Edits to a nanobody against a Clostridium DUF4365 domain-containing protein

The target was a DUF4365 domain-containing protein from Clostridium, possibly a single domain of it, with this sequence: MATKVEDNINNNITEEHIKEGISTAYVKAIANHAGFNIEHSEYDYGFDGTFSGIKIRKYGTKKRIVSDGCKLDFQLKASINIEIDKDIVKYNLEAKNYNDLVDIDICTPRILIVYKIPKNKEEWIKVTSSGTIFNDCAWWCYLSGCEETENKERILIKIPKNQIFNQESLKELMGKVKRGELV

The starting nanobody, numbered sequentially like the target and not by an antibody convention, was: QVQLVESGGGLVQAGGSLRLSCAASGATFNIFGMTWFRQAPGKEREFVAAVNTLYGKTTYLPSVKGRFTISRDNAKNTVYLQMSSLKPEDTAVYYCGGAPTLPSRNPDDQNYWGQGTQVTVSS

Backbone model:
Amino acid sequence: MATKVEDNINNNITEEHIKEGISTAYVKAIANHAGFNIEHSEYDYGFDGTFSGIKIRKYGTKKRIVSDGCKLDFQLKASINIEIDKDIVKYNLEAKNYNDLVDIDICTPRILIVYKIPKNKEEWIKVTSSGTIFNDCAWWCYLSGCEETENKERILIKIPKNQIFNQESLKELMGKVKRGELV
Amino acid sequence: QVQLVESGGGLVQAGGSLRLSCAASGATFNIFGMTWFRQAPGKEREFVAAVNTLYGKTTYLPSVKGRFTISRDNAKNTVYLQMSSLKPEDTAVYYCGGAPTLPSRNPDDQNYWGQGTQVTVSS
């Protein structure tokens, strides 16, 4: 008999779904803190969700919060296998997902978000009376217009270490989407 | 600290060609966005071309696409702008901008600037 922290026999969800759930919670918290709506895709057609901008419209003496029509799609990957090498974050992405992200024949811009999860499960979320920490960090990149890969399985994605995905960077990204400046 | 130095500007007849260089020095080898801008007298800086040094993606102002080519020599940490079929409206001071992130069309997103090189295209 073996009892391990990673043993899922008594759990109804997989370790991969746990990682996905943690990273999704992080992204949702960031989006809402940055002041944006977030929607998850009902069907998996190559992206996991969408950030949506809002604006205030005046209607007589009243104000309404409505969509500003600015949307940013995202694909989210959570992994224990994300390495940081000097100033570059490295992640091996499925070749088909990479080729979806480079596509320019799309109406809504798309980014990749990668969330680095520690190998030790006890470190994934730390809760104390003074705070909650989601370990470790997320990064983003925009690949539209890059060359497709001929790789059959995976391609190494490189992201500048300074492209941290947080509330400040999401505000900047949504601003660029609104102005048509994402490159 | 990063320093950018442009060179290769000058006077050229319409229809002619020039090659601009932007050499990066200092703590430079983590610059991932290199962008050319230009500024005519009395106008704001205008995006011209950018290169993503990780994936080689290039982006151009529509009015220069097909005439200008941006490229990078990673060993020399130098970005080039090959300009051909030059027109009088291309006359400007050309600036190189750099960032430790992927490139941006917005001049305000650049962390580093060169001092500029003058390009003058006569009719």
């Amino acid at each position: 008999m073996a009892t391990k922290v990673e043993d899922n026999i008594n759990n109804n969800i997989t370790e991969e779904h746990i990682k996905e759930g943690i990273s999704t919670a992080y992204v949702k918290a960031i989006a809402n803190h940055a002041g944006f709506n977030i929607e998850h895709s009902e069907y998996d057609y190559g992206f996991d969700g969408t950030f949506s901008g809002i604006k205030i419209r005046k209607y007589g003496t009243k104000k309404r919060i409505v969509s500003d029509g600015c949307k940013l799609d995202f694909q989210l990957k959570a992994s224990i296998n994300i390495e940081i090498d000097k100033d570059i974050v490295k992640y091996n992405l499925e070749a088909k997902n990479y080729n979806d992200l480079v596509d320019i024949d799309i109406c809504t811009p798309r980014i990749l978000i990668v969330y680095k999860i520690p190998k030790n499960k006890e470190e994934w979320i730390k809760v104390t009376s003074s705070g909650t920490i989601f370990n470790d960090c997320a990064w983003w990149c925009y690949l539209s217009g890059c060359e497709e890969t001929e790789n059959k399985e995976r391609i190494l994605i490189k992201i500048p270490k300074n492209q941290i995905f947080n509330q400040e960077s999401l505000k900047e990204l949504m601003g660029k989407v609104k102005r048509g400046e994402l490159v | 600290q990063v320093q950018l130095v442009e060179s290769g500007g000058g006077l050229v007849q319409a229809g002619g060609s020039l090659r601009l260089s932007c050499a990066a020095s200092g703590a430079t080898f983590n610059i991932f966005g290199m962008t050319w801008f230009r500024q005519a007298p009395g106008k704001e800086r205008e995006f011209v071309a950018a290169v993503n040094t990780l994936y080689g993606k290039t982006t151009y102002l529509p009015s220069v696409k097909g005439r200008f080519t941006i490229s990078r020599d990673n060993a020399k940490n130098t970005v080039y702008l090959q300009m051909s079929s030059l027109k009088p409206e291309d006359t400007a001071v050309y600036y190189c901008g750099g960032a430790p992130t992927l490139p941006s069309r917005n001049p305000d997103d650049q962390n580093y600037w060169g001092q500029g090189t003058q390009v003058t295209v006569s009719s």

All structures and binding outcomes here were computed, and none was measured in an experiment.

Round 1 made the edit L54A in the binder's CDR2, with the starting design as the reference. The leucine had rested against K158 and P160 on a target strand. On this prediction, L54A would make binding much weaker. The model could no longer place the nanobody with confidence, so there were no new contacts to read. Leucine probably supplied a useful nonpolar surface for the proline ring and the lysine's hydrocarbon stem, which alanine was too short to cover. The edit was dropped.

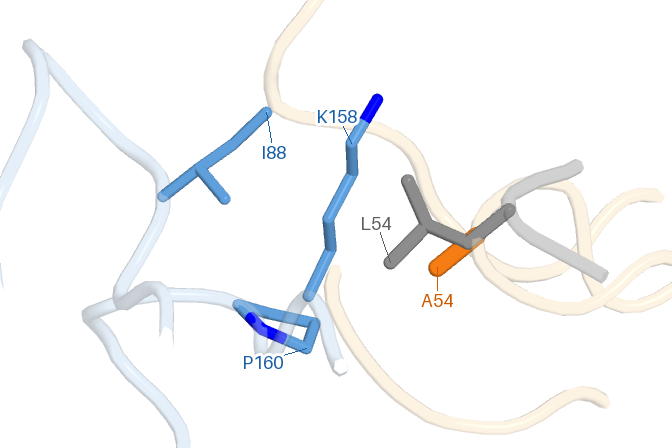
L54A beside target I88, K158 and P160, with the old side chain in gray, the new one in orange and the target's residues in blue. The close-ups each come from a single predicted structure, whose polar contacts are dashed; the text goes by what most predictions agree on, which may be fewer bonds.

Round 2 concerned D109F in CDR3, where the aspartate had formed a salt bridge with K176 on a target helix. The edit hurt predicted binding badly. The phenylalanine lay against target E172 and K176, but the salt bridge was gone. An aromatic ring between charged side chains was probably a poor substitute for a complementary charge, and D109 stayed.

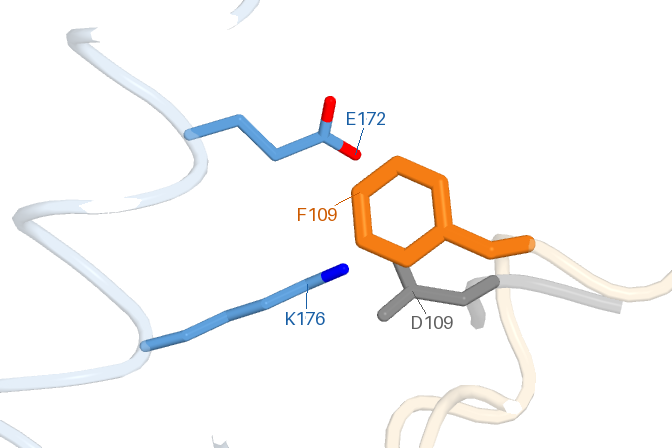
D109F with target E172 and K176.

Round 3 tried S104T, also in CDR3. The serine had only grazed target K176 and V183. The predicted call on S104T was no real difference. Threonine brushed the same residues just as lightly, which suggested that its extra methyl group had room but found nothing useful to do. The reference kept its serine.

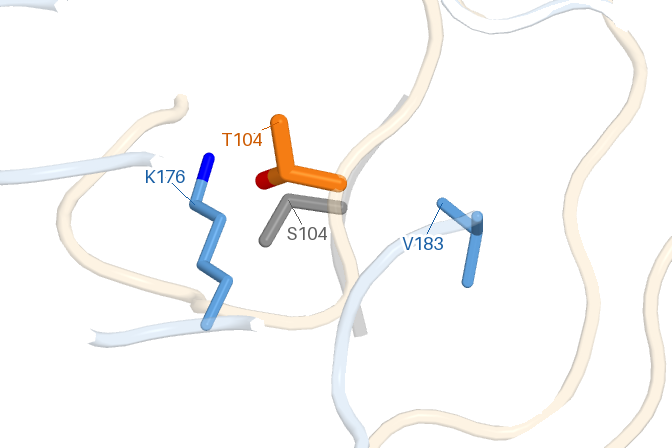
S104T with target K176 and V183.

Round 4 returned to CDR2 with Y55R. The tyrosine had sat against L143 and C146 in a target loop and hydrogen-bonded to the backbone of target K158. By this prediction, Y55R would weaken binding greatly. No reliable placement of the nanobody emerged. Tyrosine combines a flat ring for nonpolar neighbors with a hydroxyl for hydrogen bonding, and a flexible, charged arginine probably could not fill both roles. The edit was discarded.

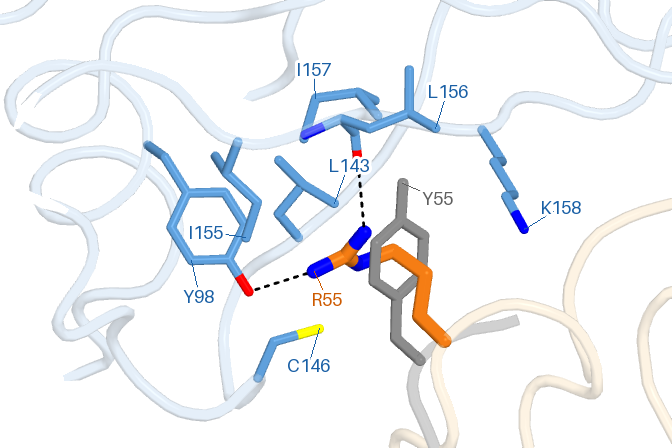
Y55R with target Y98, L143, C146, I155, L156, I157 and K158.

Round 5 moved to CDR1 for F29D, replacing a phenylalanine that had no consistent contact with the target. This edit helped binding in the model. The aspartate formed a salt bridge with target K86. That charge pair was a possible cause, but so was the removal of a bulky ring from the loop, and this round alone could not separate them. The design with D29 became the reference.

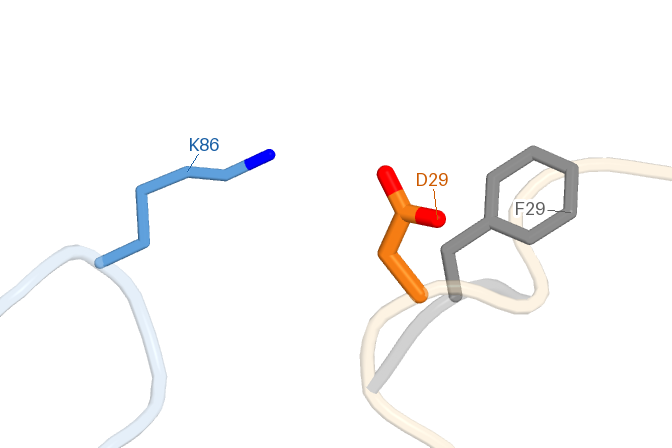
F29D with target K86.

Round 6 tested K57L in CDR2. The lysine had lain along target G145 and C146 and donated a hydrogen bond to the backbone of S144 in the same loop. For K57L, the computed call was far worse. Leucine kept the contacts with G145 and C146 but lost the hydrogen bond. The loop seemed to need the lysine's polar tip as well as its stem, so K57 was retained.

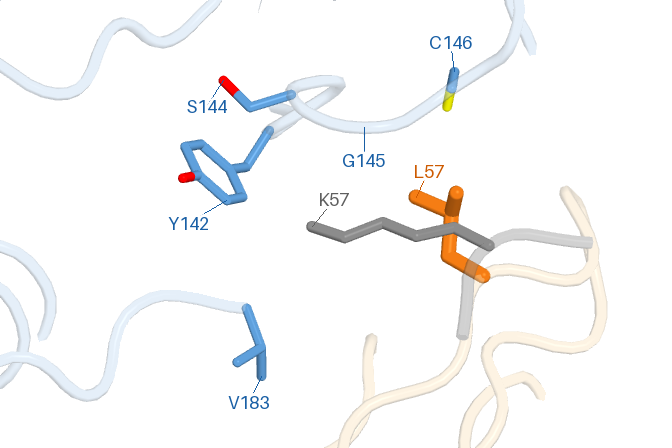
K57L with target Y142, S144, G145, C146 and V183.

Round 7 introduced P100R in CDR3, where the proline had made only glancing contact with target P160 and N162. On this prediction, P100R would make binding stronger. The arginine met the same residues no more firmly, so the contacts did not explain the gain. Removing proline's backbone constraint might have let CDR3 settle better, or the positive charge might have helped at a distance. R100 joined D29 in the reference.

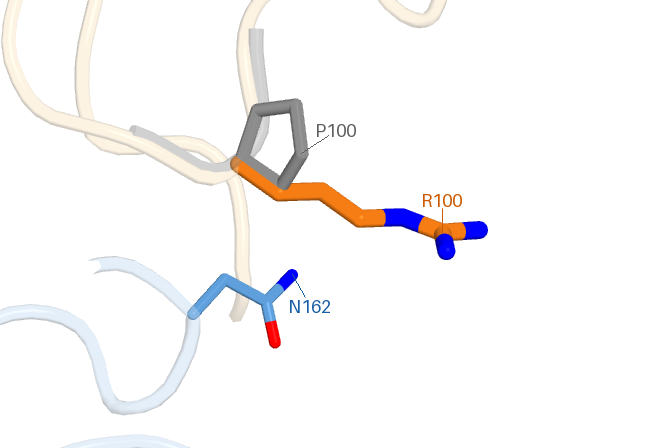
P100R with target N162.

Round 8 revisited CDR1 with D29S, replacing the aspartate that paired with target K86. The edit left predicted binding essentially unchanged. Serine lost the salt bridge and only skimmed target D87. Since that cost nothing evident, the gain in round 5 more likely came from exchanging phenylalanine for a small polar residue than from the charge pair itself. The reference kept D29.

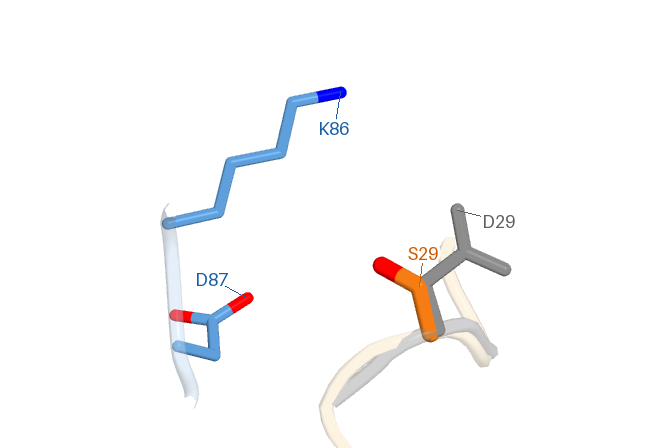
D29S with target K86 and D87.

Round 9 made the edit R105N in CDR3. The arginine had leaned on E181 and V183 at the C-terminal end of the target sequence. The modelled call on R105N was worse. Asparagine still touched both residues, so no lost contact accounted for the decline. Arginine's longer side chain may have covered them better, or its charge may have suited the acidic E181, although no salt bridge was seen. R105 stayed.

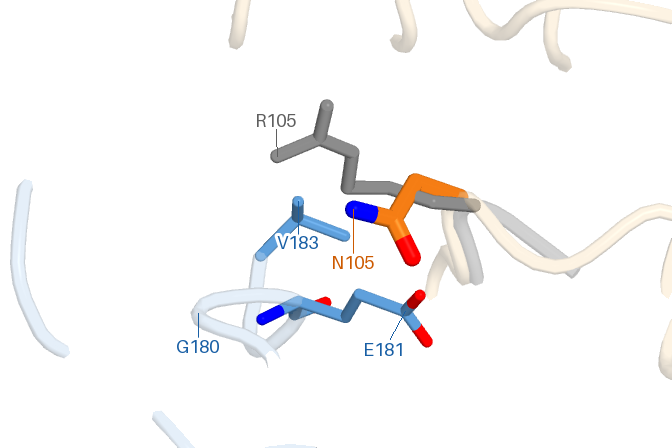
R105N with target G180, E181 and V183.

Round 10 combined N106S and Q110I in CDR3, where neither original residue had held a lasting contact with the target. According to the prediction, the pair would strengthen binding. S106 came into light contact with target K176 and E181, while I110 still had no regular partner. Nearby, binder S104 now rested against K176, and the backbone of binder R105 hydrogen-bonded to the backbone of E181. The loop had apparently seated itself more closely, but neither edit was tested alone, so neither could take the credit. Both entered the reference.

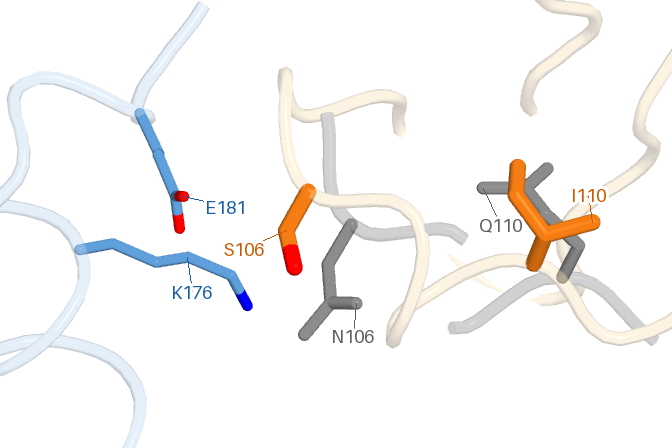
N106S and Q110I with target K176 and E181.

Round 11 tried K57A, replacing the CDR2 lysine that bonded to the backbone of target S144 and lay along G145 and C146. It did great harm to predicted binding. Alanine kept only the C146 contact, and over in CDR3, S104 lost its close contact with target K176. Both leucine and alanine had now given up the S144 hydrogen bond and fared badly, pointing to lysine's long reach and charged amine as the likely requirement. The edit was dropped.

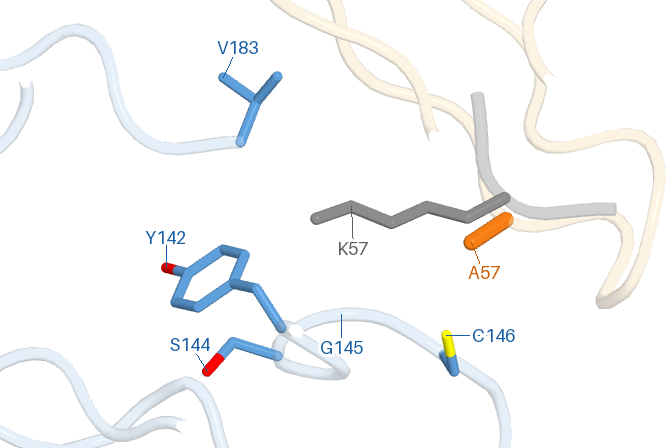
K57A with target Y142, S144, G145, C146 and V183.

Round 12 paired P103K with D109E in CDR3. The proline had just brushed target V183, and the aspartate had held the salt bridge to target K176. The predicted call for the pair was much worse. The model found no dependable binding arrangement. Losing the proline could have loosened the loop, or the longer glutamate could have misplaced the charge, but the two effects could not be told apart. Neither edit was kept.

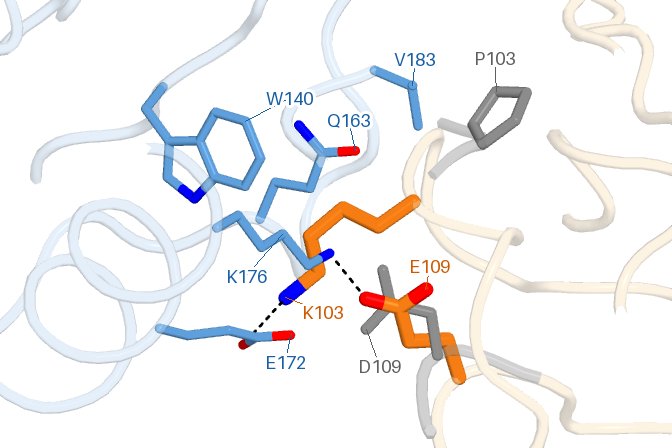
P103K and D109E with target W140, Q163, E172, K176 and V183.

Round 13 brought together F32V in CDR1 and Y55Q in CDR2. The phenylalanine had nestled against target D87, I88 and P160, while the tyrosine had covered L143 and C146 and bonded to the K158 backbone. On this prediction, the two edits would make binding far weaker. The nanobody's position on the target became uncertain. Removing both aromatic rings probably took away too much of the fitted surface. Round 4 had already suggested that position 55 was sensitive, so this result did not establish the importance of F32 by itself. The reference was unchanged.

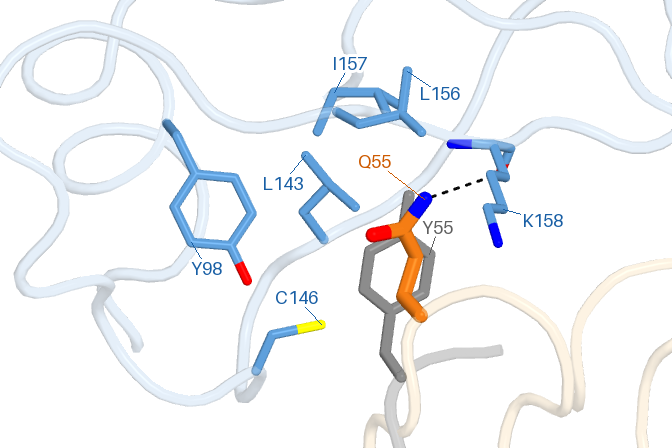
Y55Q with target Y98, L143, C146, L156, I157 and K158.

Round 14 tested R100K, at the CDR3 arginine that lightly touched target P160 and N162. The swap made no appreciable change to computed binding. Lysine had the same faint contacts, so nothing specific to arginine seemed necessary. Both residues are positive and both free the backbone from proline's ring, which left either explanation for round 7 open. R100 remained.

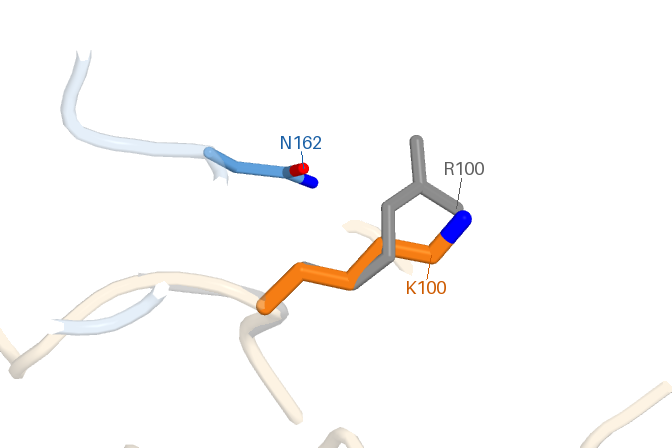
R100K with target N162.

Round 15 made the edit L54V, at the CDR2 leucine that rested on target K158 and P160. In the model, the call on L54V was far worse. Valine kept the K158 contact but lost P160. CDR3 changed too: S104 traded its packing against target K176 for a hydrogen bond, R105 lost its backbone bond to target E181, and D109 came close to the like-charged target E172. Together with L54A, this suggested that leucine's length mattered, and that a shorter side chain could disturb the seating of the whole nanobody. The edit was discarded.

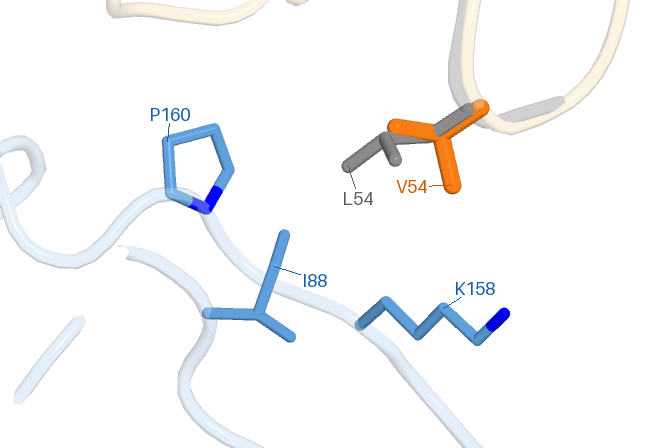
L54V with target I88, K158 and P160.

The best design overall was the reference from round 10, carrying F29D, P100R, N106S and Q110I. It was predicted to bind far better than the starting nanobody, with a confidently modelled interface. Its sequence was: QVQLVESGGGLVQAGGSLRLSCAASGATDNIFGMTWFRQAPGKEREFVAAVNTLYGKTTYLPSVKGRFTISRDNAKNTVYLQMSSLKPEDTAVYYCGGARTLPSRSPDDINYWGQGTQVTVSS

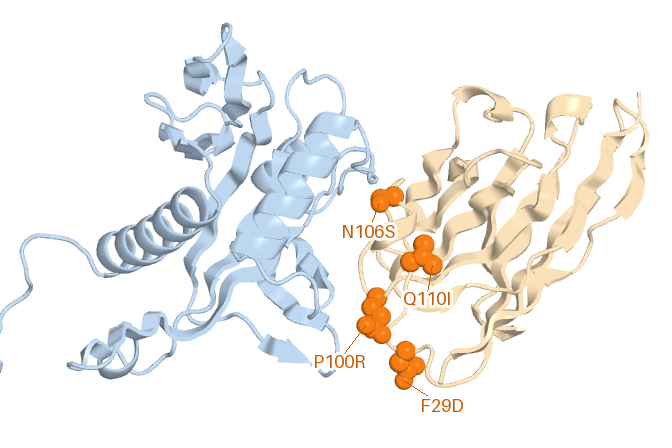
The whole final complex, with the target in pale blue, the binder in pale orange and the side chains that differ from the start as orange spheres.

The predictions favored keeping the binder's CDR2 core: a leucine at 54 long enough to span target K158 and P160, a tyrosine at 55 to cover L143 and C146 and bond to the K158 backbone, and a lysine at 57 to reach the S144 backbone. In CDR3, they favored aspartate at 109 opposite target K176 and arginine at 105 against E181 and V183. The final interface also included binder N30 on target D87, F32 on D87, I88 and P160, T59 on V183, T101 on Q163, and L102 on P160 with a backbone hydrogen bond to Q163. None of that group was tested alone.

The predicted gains all came from positions that originally had little or no target contact. The model preferred a small polar residue at 29, arginine or lysine over proline at 100, and S106 together with I110, while serine and threonine served equally at 104. It argued against shortening L54, giving up the ring of Y55, making 57 nonpolar, trading R105 for asparagine, or replacing the charge at 109 with aromatic bulk. The pairs P103K with D109E and F32V with Y55Q were disfavored as well.